User: The target is a HigB family toxin from a type II toxin-antitoxin system of Acidobacteriota: MRIISRKAFRMFSERHPESGPALDDFYGKIKRCSPSNMAEFRQTFPSADSVGDCIVFNVGGNKYRVIVHLDYEVQTMWIRFVLAHAEYDRERWKDDC

The starting binder is a nanobody, numbered sequentially along its chain: DVQLVESGGGSVQAGGSLRLSCAASGRLYGIAIMAWFRQAPGKEREFVVAIGRRSGTTSYADSVKGRFTISVDNAKDTVYLQMNSLKPEDTAVYYCAARYSFQVLPGLVDYWGLGTQVTVSS

Folding the sequences together gives this model.
């Protein structure tokens, strides 16, 4: 599955250097999978949760959240937010989903 | 794979108005935000305004609130910036920008236009 764009991960890891390995692992797993629906996706990402037009992933255990838009037909994931746990709790990201 | 082309720049007297256009083309699916930035000579590029492509939600820099209005025509894939009550301080090259992320971070602009010059004379 394509990810657009890795820039969001790079920008976040510049502010949170310890996040690099976890985000790289997430990126690699998404690139290697081709799920047709959410049920298949949850086999690889059990914590994936649908919120409106977004999907929320836990990355690095409970440390980071990656919030995306996903289209199964074109096999593409758009990165909407990359947040630390505290940012996720305070951020009004649901307003954009 | 997205191209942004600005137009409508020019010279105007203080208090005047200009309307900028940004025509977007290419692979636009997935773009979340369209925005305008500006850069005056010797200064860093600064945020002016953004609009959500689906929501129409706008965010304005304080320096332009009440004077500038962003709009989008999704049928033409074109974003407009109406600039009223122009001041000499508004003199800059104006850049159209497109982003996939909803986060307001300057480094997250994915595509830039070439820019159009706006000059406001006193």
């Amino acid at each position: 599955m394509r990810i657009i764009s890795r820039k969001a991960f790079r920008m976040f890891s510049e502010r949170h250097p310890e996040s690099g390995p976890a985000l790289d692992d997430f990126y690699g797993k998404i690139k290697r999978c081709s799920p047709s629906n959410m049920a298949e996706f949850r086999q690889t990402f059990p914590s994936a949760d649908s919120v409106g037009d977004c999907i929320v992933f836990n990355v690095g255990g409970n440390k980071y959240r990656v919030i995306v838009h996903l289209d199964y037909e074109v096999q593409t994931m758009w990165i909407r937010f990359v947040l630390a746990h505290a940012e996720y709790d305070r951020e009004r990201w649901k307003d954009d989903c | 794979d997205v191209q942004l082309v600005e137009s409508g720049g020019g010279s105007v007297q203080a208090g005047g108005s200009l309307r900028l256009s940004c025509a977007a083309s290419g692979r636009l699916y997935g773009i979340a935000i369209m925005a305008w930035f500006r850069q005056a000579p010797g200064k860093e590029r600064e945020f002016v305004v953004a609009i959500g492509r689906r929501s129409g939600t706008t965010s304005y820099a304080d320096s332009v609130k009440g004077r500038f209005t962003i709009s989008v025509d999704n049928a033409k894939d074109t974003v407009y910036l109406q600039m009223n009550s122009l001041k000499p301080e508004d003199t800059a090259v104006y850049y159209c920008a497109a982003r996939y992320s909803f986060q307001v971070l300057p480094g997250l602009v994915d595509y830039w236009g070439l820019g159009t010059q706006v000059t406001v004379s006193s």

How does it sit on the target?

Expert: Mostly through CDR3. Binder Y100 rests against target I4 and W78, and binder F102 against target R80, F81 and D96. Binder residues 100 to 103 hydrogen-bond along the target strand carrying R80 and V82, while binder L108 covers target K7, A8 and M11 on a helix. In CDR1, Y29 meets target D71 and W78; in CDR2, R54 forms a salt bridge with target D53. These structures and all the binding effects, however plausible, are computed, not measured.

User: Binder I31 in CDR1 and S55 in CDR2 have no lasting target contact. Would I31N with S55R be a gain or a loss for binding?

Expert: A predicted gain, so both are kept. N31 hydrogen-bonds to target H69 and, through its backbone, R80, and lies against W78. R55 bonds to the backbone of target C97. Binder Y29 trades its bond to target D71 for one to R2. The added polar contacts may help, but neither mutation can be credited alone.

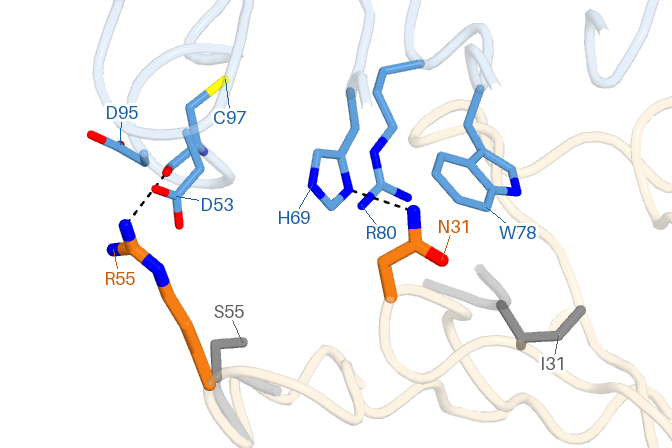
I31N and S55R near target D53, H69, W78, R80, D95 and C97, with the old binder overlaid on the new pose, old side chains gray, new ones orange and target residues blue. Dashes in these pictures mark polar contacts in a single prediction; the discussion ignores those that don't recur across predictions.

User: Binder R99 in CDR3 has no stable partner on the target. Before I order R99T, does it hurt binding?

Expert: No, it is actually predicted to help, and it joins the best design so far. T99 doesn't engage the target either, so the contacts don't explain the gain.

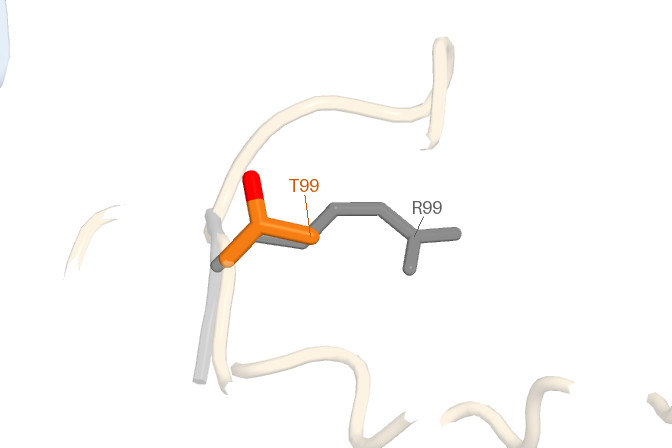
R99T, with no target residue near enough to draw.

User: Binder Y100 touches target I4, W78 and R80, and binder L108 covers the helix. What does Y100S with L108E do to affinity?

Expert: It reduces predicted affinity sharply, so neither is kept. The mutant cannot be placed reliably on the target. Shrinking an aromatic residue and putting a charge against target A8 and M11 could each remove hydrophobic contact.

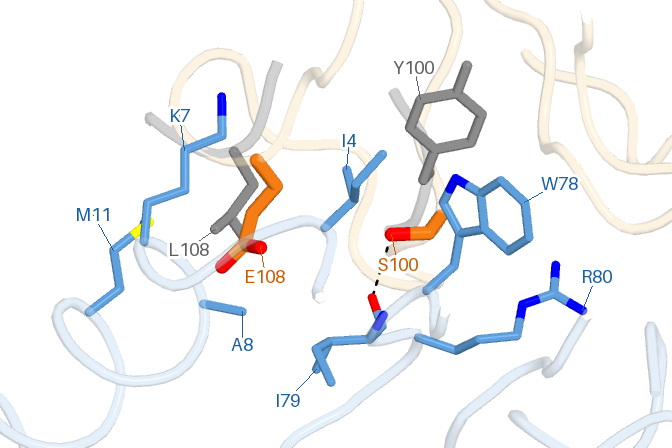
Y100S and L108E with target I4, K7, A8, M11, W78, I79 and R80.

User: Binder T57 in CDR2 grazes target D95 and D96, and binder Y100 spans target I4 and W78. Is the T57L, Y100V mutant worse at binding than the best design so far?

Expert: Yes, it is modelled as worse and is dropped. L57 settles against target D95 and D96. V100 retains target W78 and the backbone bond to R80 but loses I4. Valine may be too short for this patch, though its effect isn't isolated.

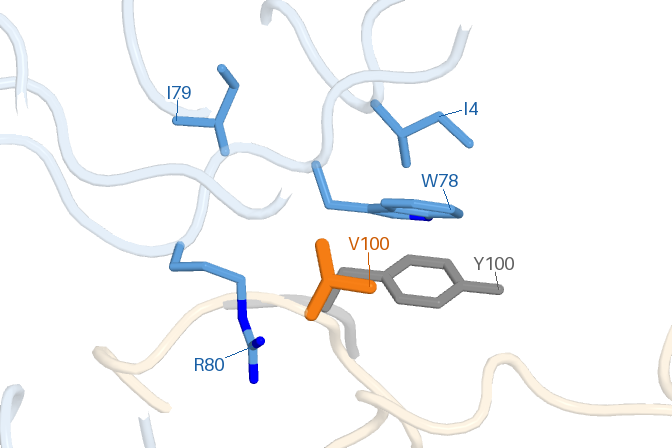
Y100V with target I4, W78, I79 and R80.

User: Does Y100F alone, on that same patch of target I4 and W78, hurt binding?

Expert: No, predicted binding is essentially unchanged, and tyrosine stays. F100 makes the same contacts, suggesting that the ring matters and the hydroxyl is dispensable.

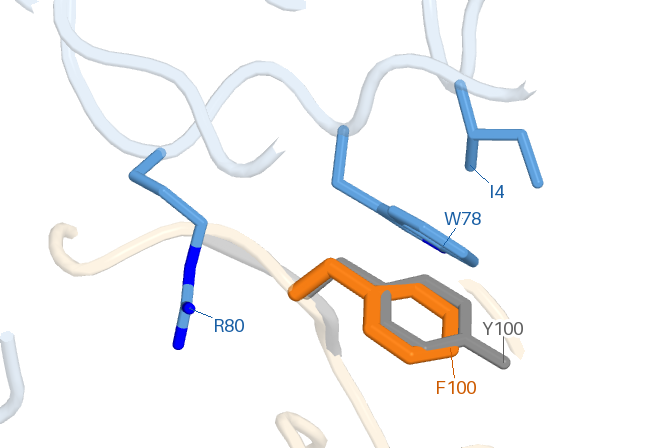
Y100F with target I4, W78 and R80.

User: Binder S101 in CDR3 hydrogen-bonds to the backbone of target R80. Would S101R be a gain or a loss?

Expert: A loss in predicted binding, so serine stays. R101 bonds instead to the backbones of target I4 and I79 and touches A8. A small side chain probably fits better beside the strand, and the new contacts don't seem to compensate.

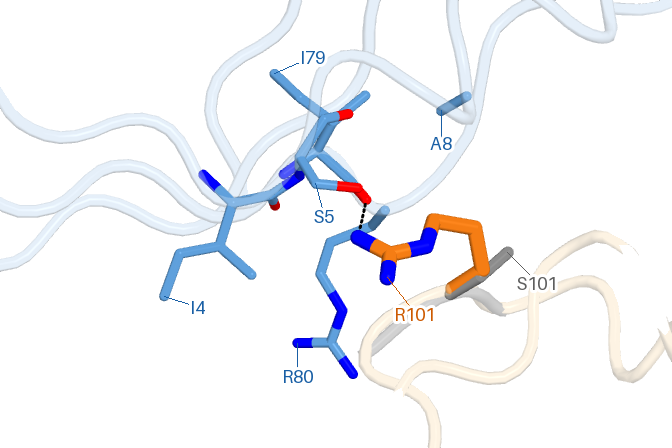
S101R with target I4, S5, A8, I79 and R80.

User: Binder G30 in CDR1 now has no persistent target contact. Before G30S goes on the order sheet, does it hurt binding?

Expert: No, it is computed to be essentially neutral, and glycine stays. S30 finds no partner either, which may be why it matters so little.

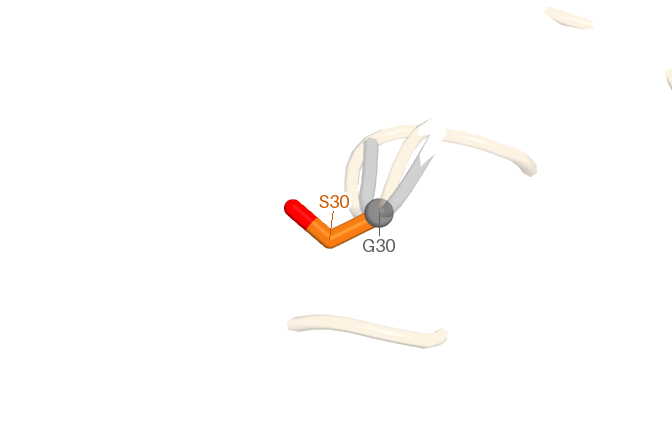
G30S, with no target residue within drawing range.

User: Binder N31 contacts target H69, W78 and R80, and binder R55 contacts target D96 and C97. What does reverting them, N31I with R55S, do to affinity?

Expert: It leaves predicted affinity about the same, so N31 and R55 stay. I31 only brushes target R80, but S55 hydrogen-bonds to target D96, and binder G30 and A32 pick up target R80, perhaps compensating. The pair's earlier advantage doesn't show with T99 present, so it may depend on context.

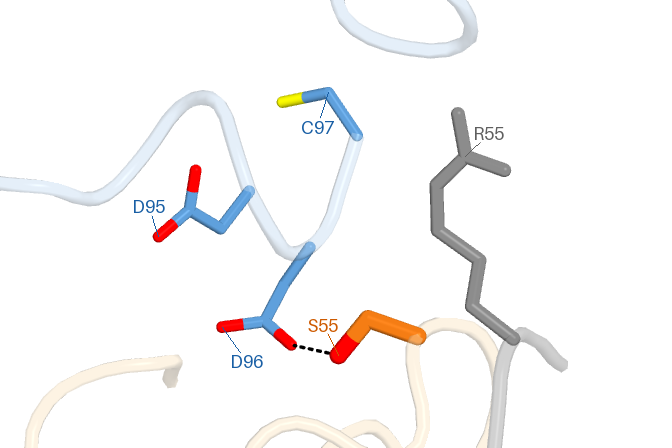
R55S with target D95, D96 and C97.

User: Binder F102 in CDR3 nestles among target C54, R80, F81, D96 and C97. Does F102L bind worse than the best design so far?

Expert: Yes, the prediction is worse, and phenylalanine stays. L102 keeps the backbone pairing with target R80 and touches W93 and D96, but loses C54, F81 and C97. Binder S101 also loses its bond to the strand. A broad ring likely fills this site better than a branched chain.

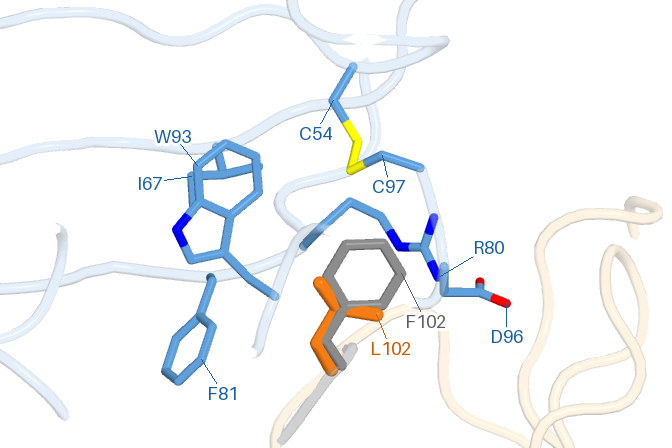
F102L with target C54, I67, R80, F81, W93, D96 and C97.

User: Binder N31 bonds to target H69, while binder R55 and S101 bond to the target backbone at C97 and R80. Does combining N31E, R55M and S101E hurt binding?

Expert: Yes, predicted binding suffers badly, and none is kept. No dependable bound arrangement emerges, so there are no new contacts to read. Burying glutamates where neutral residues made hydrogen bonds could be costly, but the blame can't be assigned.

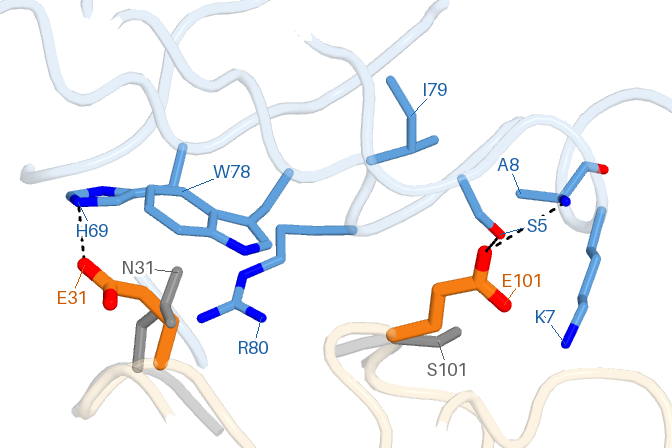
N31E and S101E with target S5, K7, A8, H69, W78, I79 and R80.

User: Binder Y29 contacts target R2 and W78, while binder S101 holds the strand and L108 the helix. Would Y29P, S101K and L108I together be a gain or a loss?

Expert: A large predicted loss, so all are dropped. P29 touches target H69 instead, I108 loses target A8, and K101 bonds to the backbones of target I4 and I79. Lysine echoes arginine here, again suggesting that long, charged side chains fit poorly, though proline may also distort CDR1.

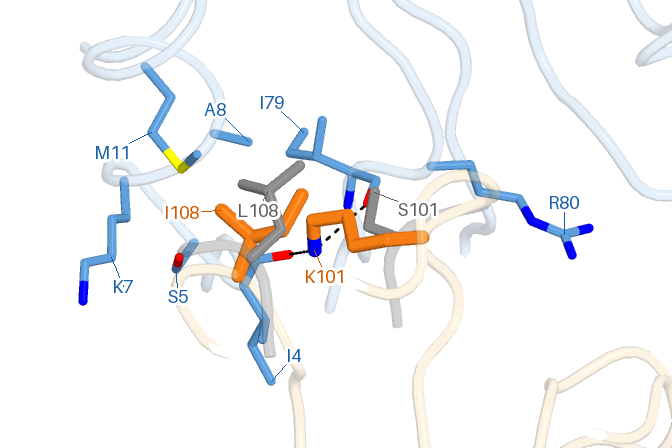
S101K and L108I with target I4, S5, K7, A8, M11, I79 and R80.

User: Binder R54 pairs with target D53, and binder G107 in CDR3 skims target K7 and M11. Before I order R54Y with G107F, does it hurt binding?

Expert: No, it is expected to be about neutral, and it isn't adopted. Y54 gives up the salt bridge and leans on target H69, while F107 covers target K7 and M11. Binder D110 also loses its salt bridge to target K7. Added packing may offset the lost charge pairs.

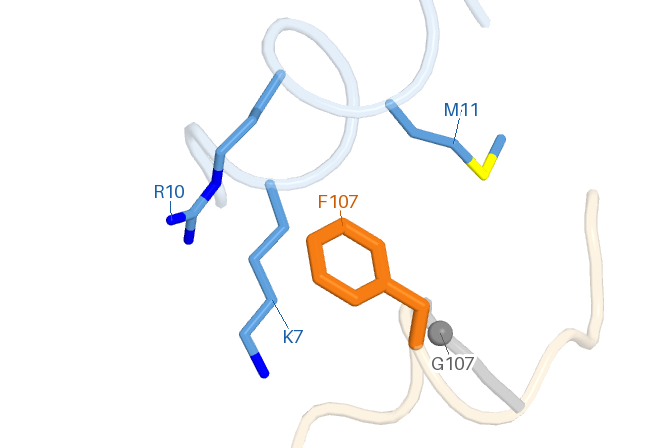
G107F with target K7, R10 and M11.

User: Binder T57 grazes target D95 and D96. In CDR3, Q103 touches target F81 and D110 pairs with target K7. What do T57Y, Q103L and D110E do to affinity?

Expert: They leave computed affinity about where it is, and none is kept. Y57 lies along target D95 and D96, bonding to the D95 backbone. L103 still touches target F81, and E110 keeps the salt bridge while bonding to target S5. The extra hydrogen bonds may merely replace bonds to water.

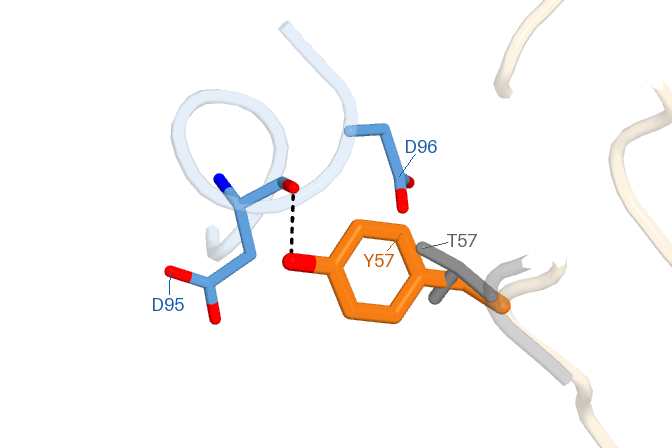
T57Y with target D95 and D96.

User: Binder Y29 meets target R2 and W78, binder R55 meets target D96 and C97, and binder Q103 meets target F81. Is the Y29F, R55S, Q103Y mutant worse than the best design so far?

Expert: No, it is predicted to bind better, and all three carry forward. The pose shifts. Y103 spans target M11 and F81 and bonds to the V82 backbone, F29 rests against target H69 and D71, and S55 hydrogen-bonds to target D96. Binder R27 gains a salt bridge to target D71, while binder Y100 leaves target I4. A ring bridging helix and strand is a plausible contributor, but no mutant isolates it.

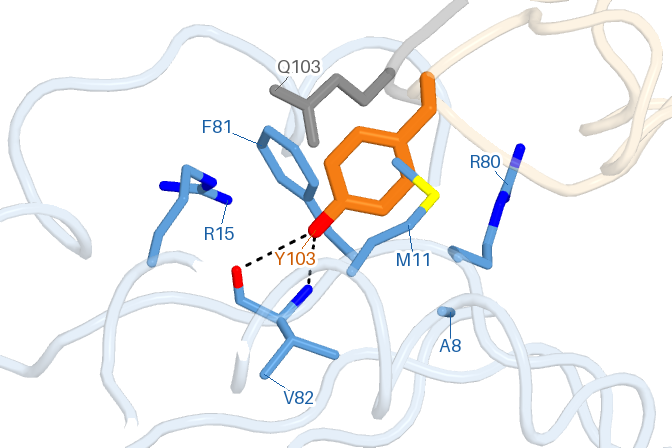
Q103Y with target A8, M11, R15, R80, F81 and V82.

User: Binder R27 in CDR1 now pairs with target D71 and E73, and binder D110 lightly touches target I4 and W78. Does R27T with D110W hurt binding?

Expert: Yes, severely in the prediction, so both are rejected. T27 no longer engages the target. W110 lies against target R2, I4 and W78, but binder L108 comes off target K7 and M11. Lost salt bridges, a bulky ring displacing CDR3, or both could be responsible.

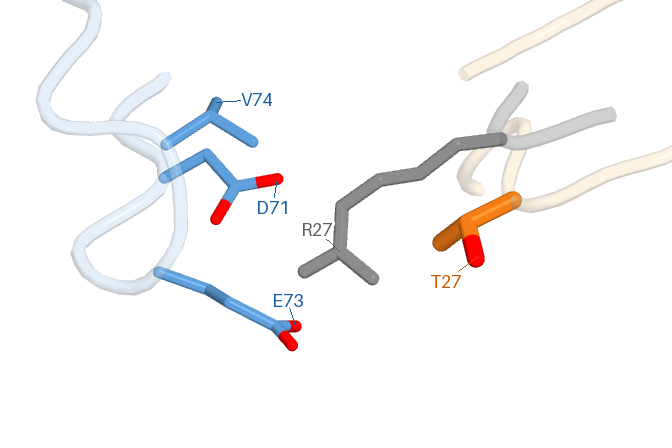
R27T with target D71, E73 and V74.

User: Binder S55 touches target D95 and bonds to D96, and binder Y111 in CDR3 just reaches target W78. Would S55K with Y111I be a gain or a loss?

Expert: A large loss in modelled binding, and neither is kept. K55 bonds to the backbone of target C97, I111 has no lasting contact, and the pose shifts, separating binder R27 from target D71. Arginine is tolerated at 55 in earlier designs, so positive charge alone is an unlikely cause. The newer pose may need serine, or Y111 may support CDR3.

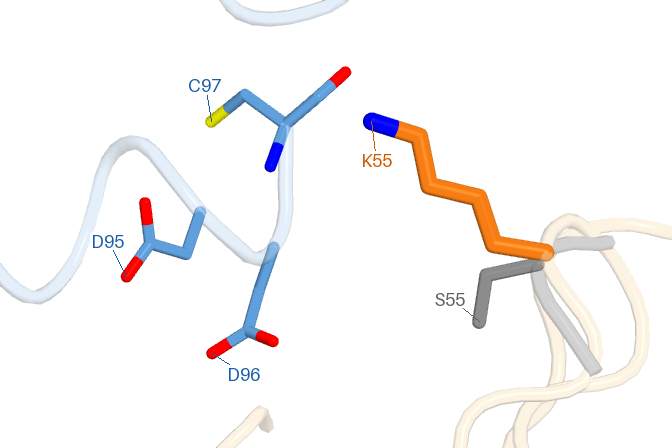
S55K with target D95, D96 and C97, the old binder overlaid on the new pose.

User: Which design comes out best overall?

Expert: The one carrying Y29F, I31N, R99T and Q103Y, with position 55 back at serine. It is predicted to bind far better than the start, with a confidently modelled interface: DVQLVESGGGSVQAGGSLRLSCAASGRLFGNAIMAWFRQAPGKEREFVVAIGRRSGTTSYADSVKGRFTISVDNAKDTVYLQMNSLKPEDTAVYYCAATYSFYVLPGLVDYWGLGTQVTVSS

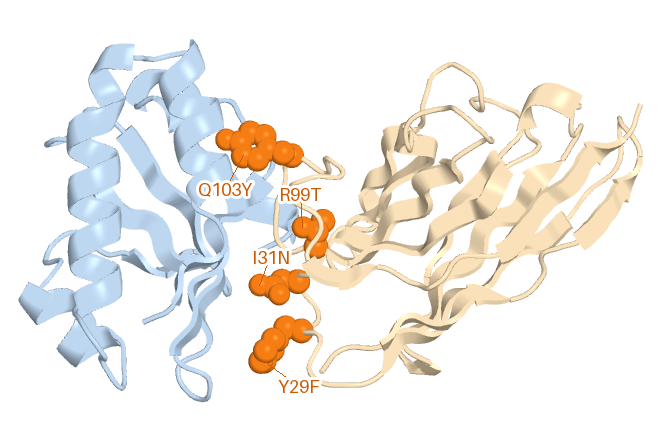
The whole final complex, with the target pale blue, the binder pale orange and side chains that differ from the start as orange spheres.

User: What does this target want from a binder?

Expert: The predictions favor an aromatic CDR3 hydrogen-bonded along the target strand from R80 to V82. That means tyrosine or phenylalanine at binder 100 against target W78, a small serine at 101, and phenylalanine at 102 against target F81. Tyrosine at binder 103 and leucine at 108 appear to suit the surface around target M11, though that evidence comes from combined mutations. Threonine is favored over arginine at binder 99, for reasons the contacts don't reveal.

Around that core, the favored design meets the target's acidic residues with complementary partners: binder R27 for target D71 and E73, binder S55 for target D96, and binder R54 for target D53. Binder R54 and N31 look replaceable, at least in the earlier pose.

The predictions argue against long, charged residues at binder 101 and smaller, nonaromatic ones at 100 or 102, and, less directly, against removing R27 or putting a charge at 108. Extra contacts at the rim, as at binder 57 or 107, bring no clear predicted gain in the combinations tried.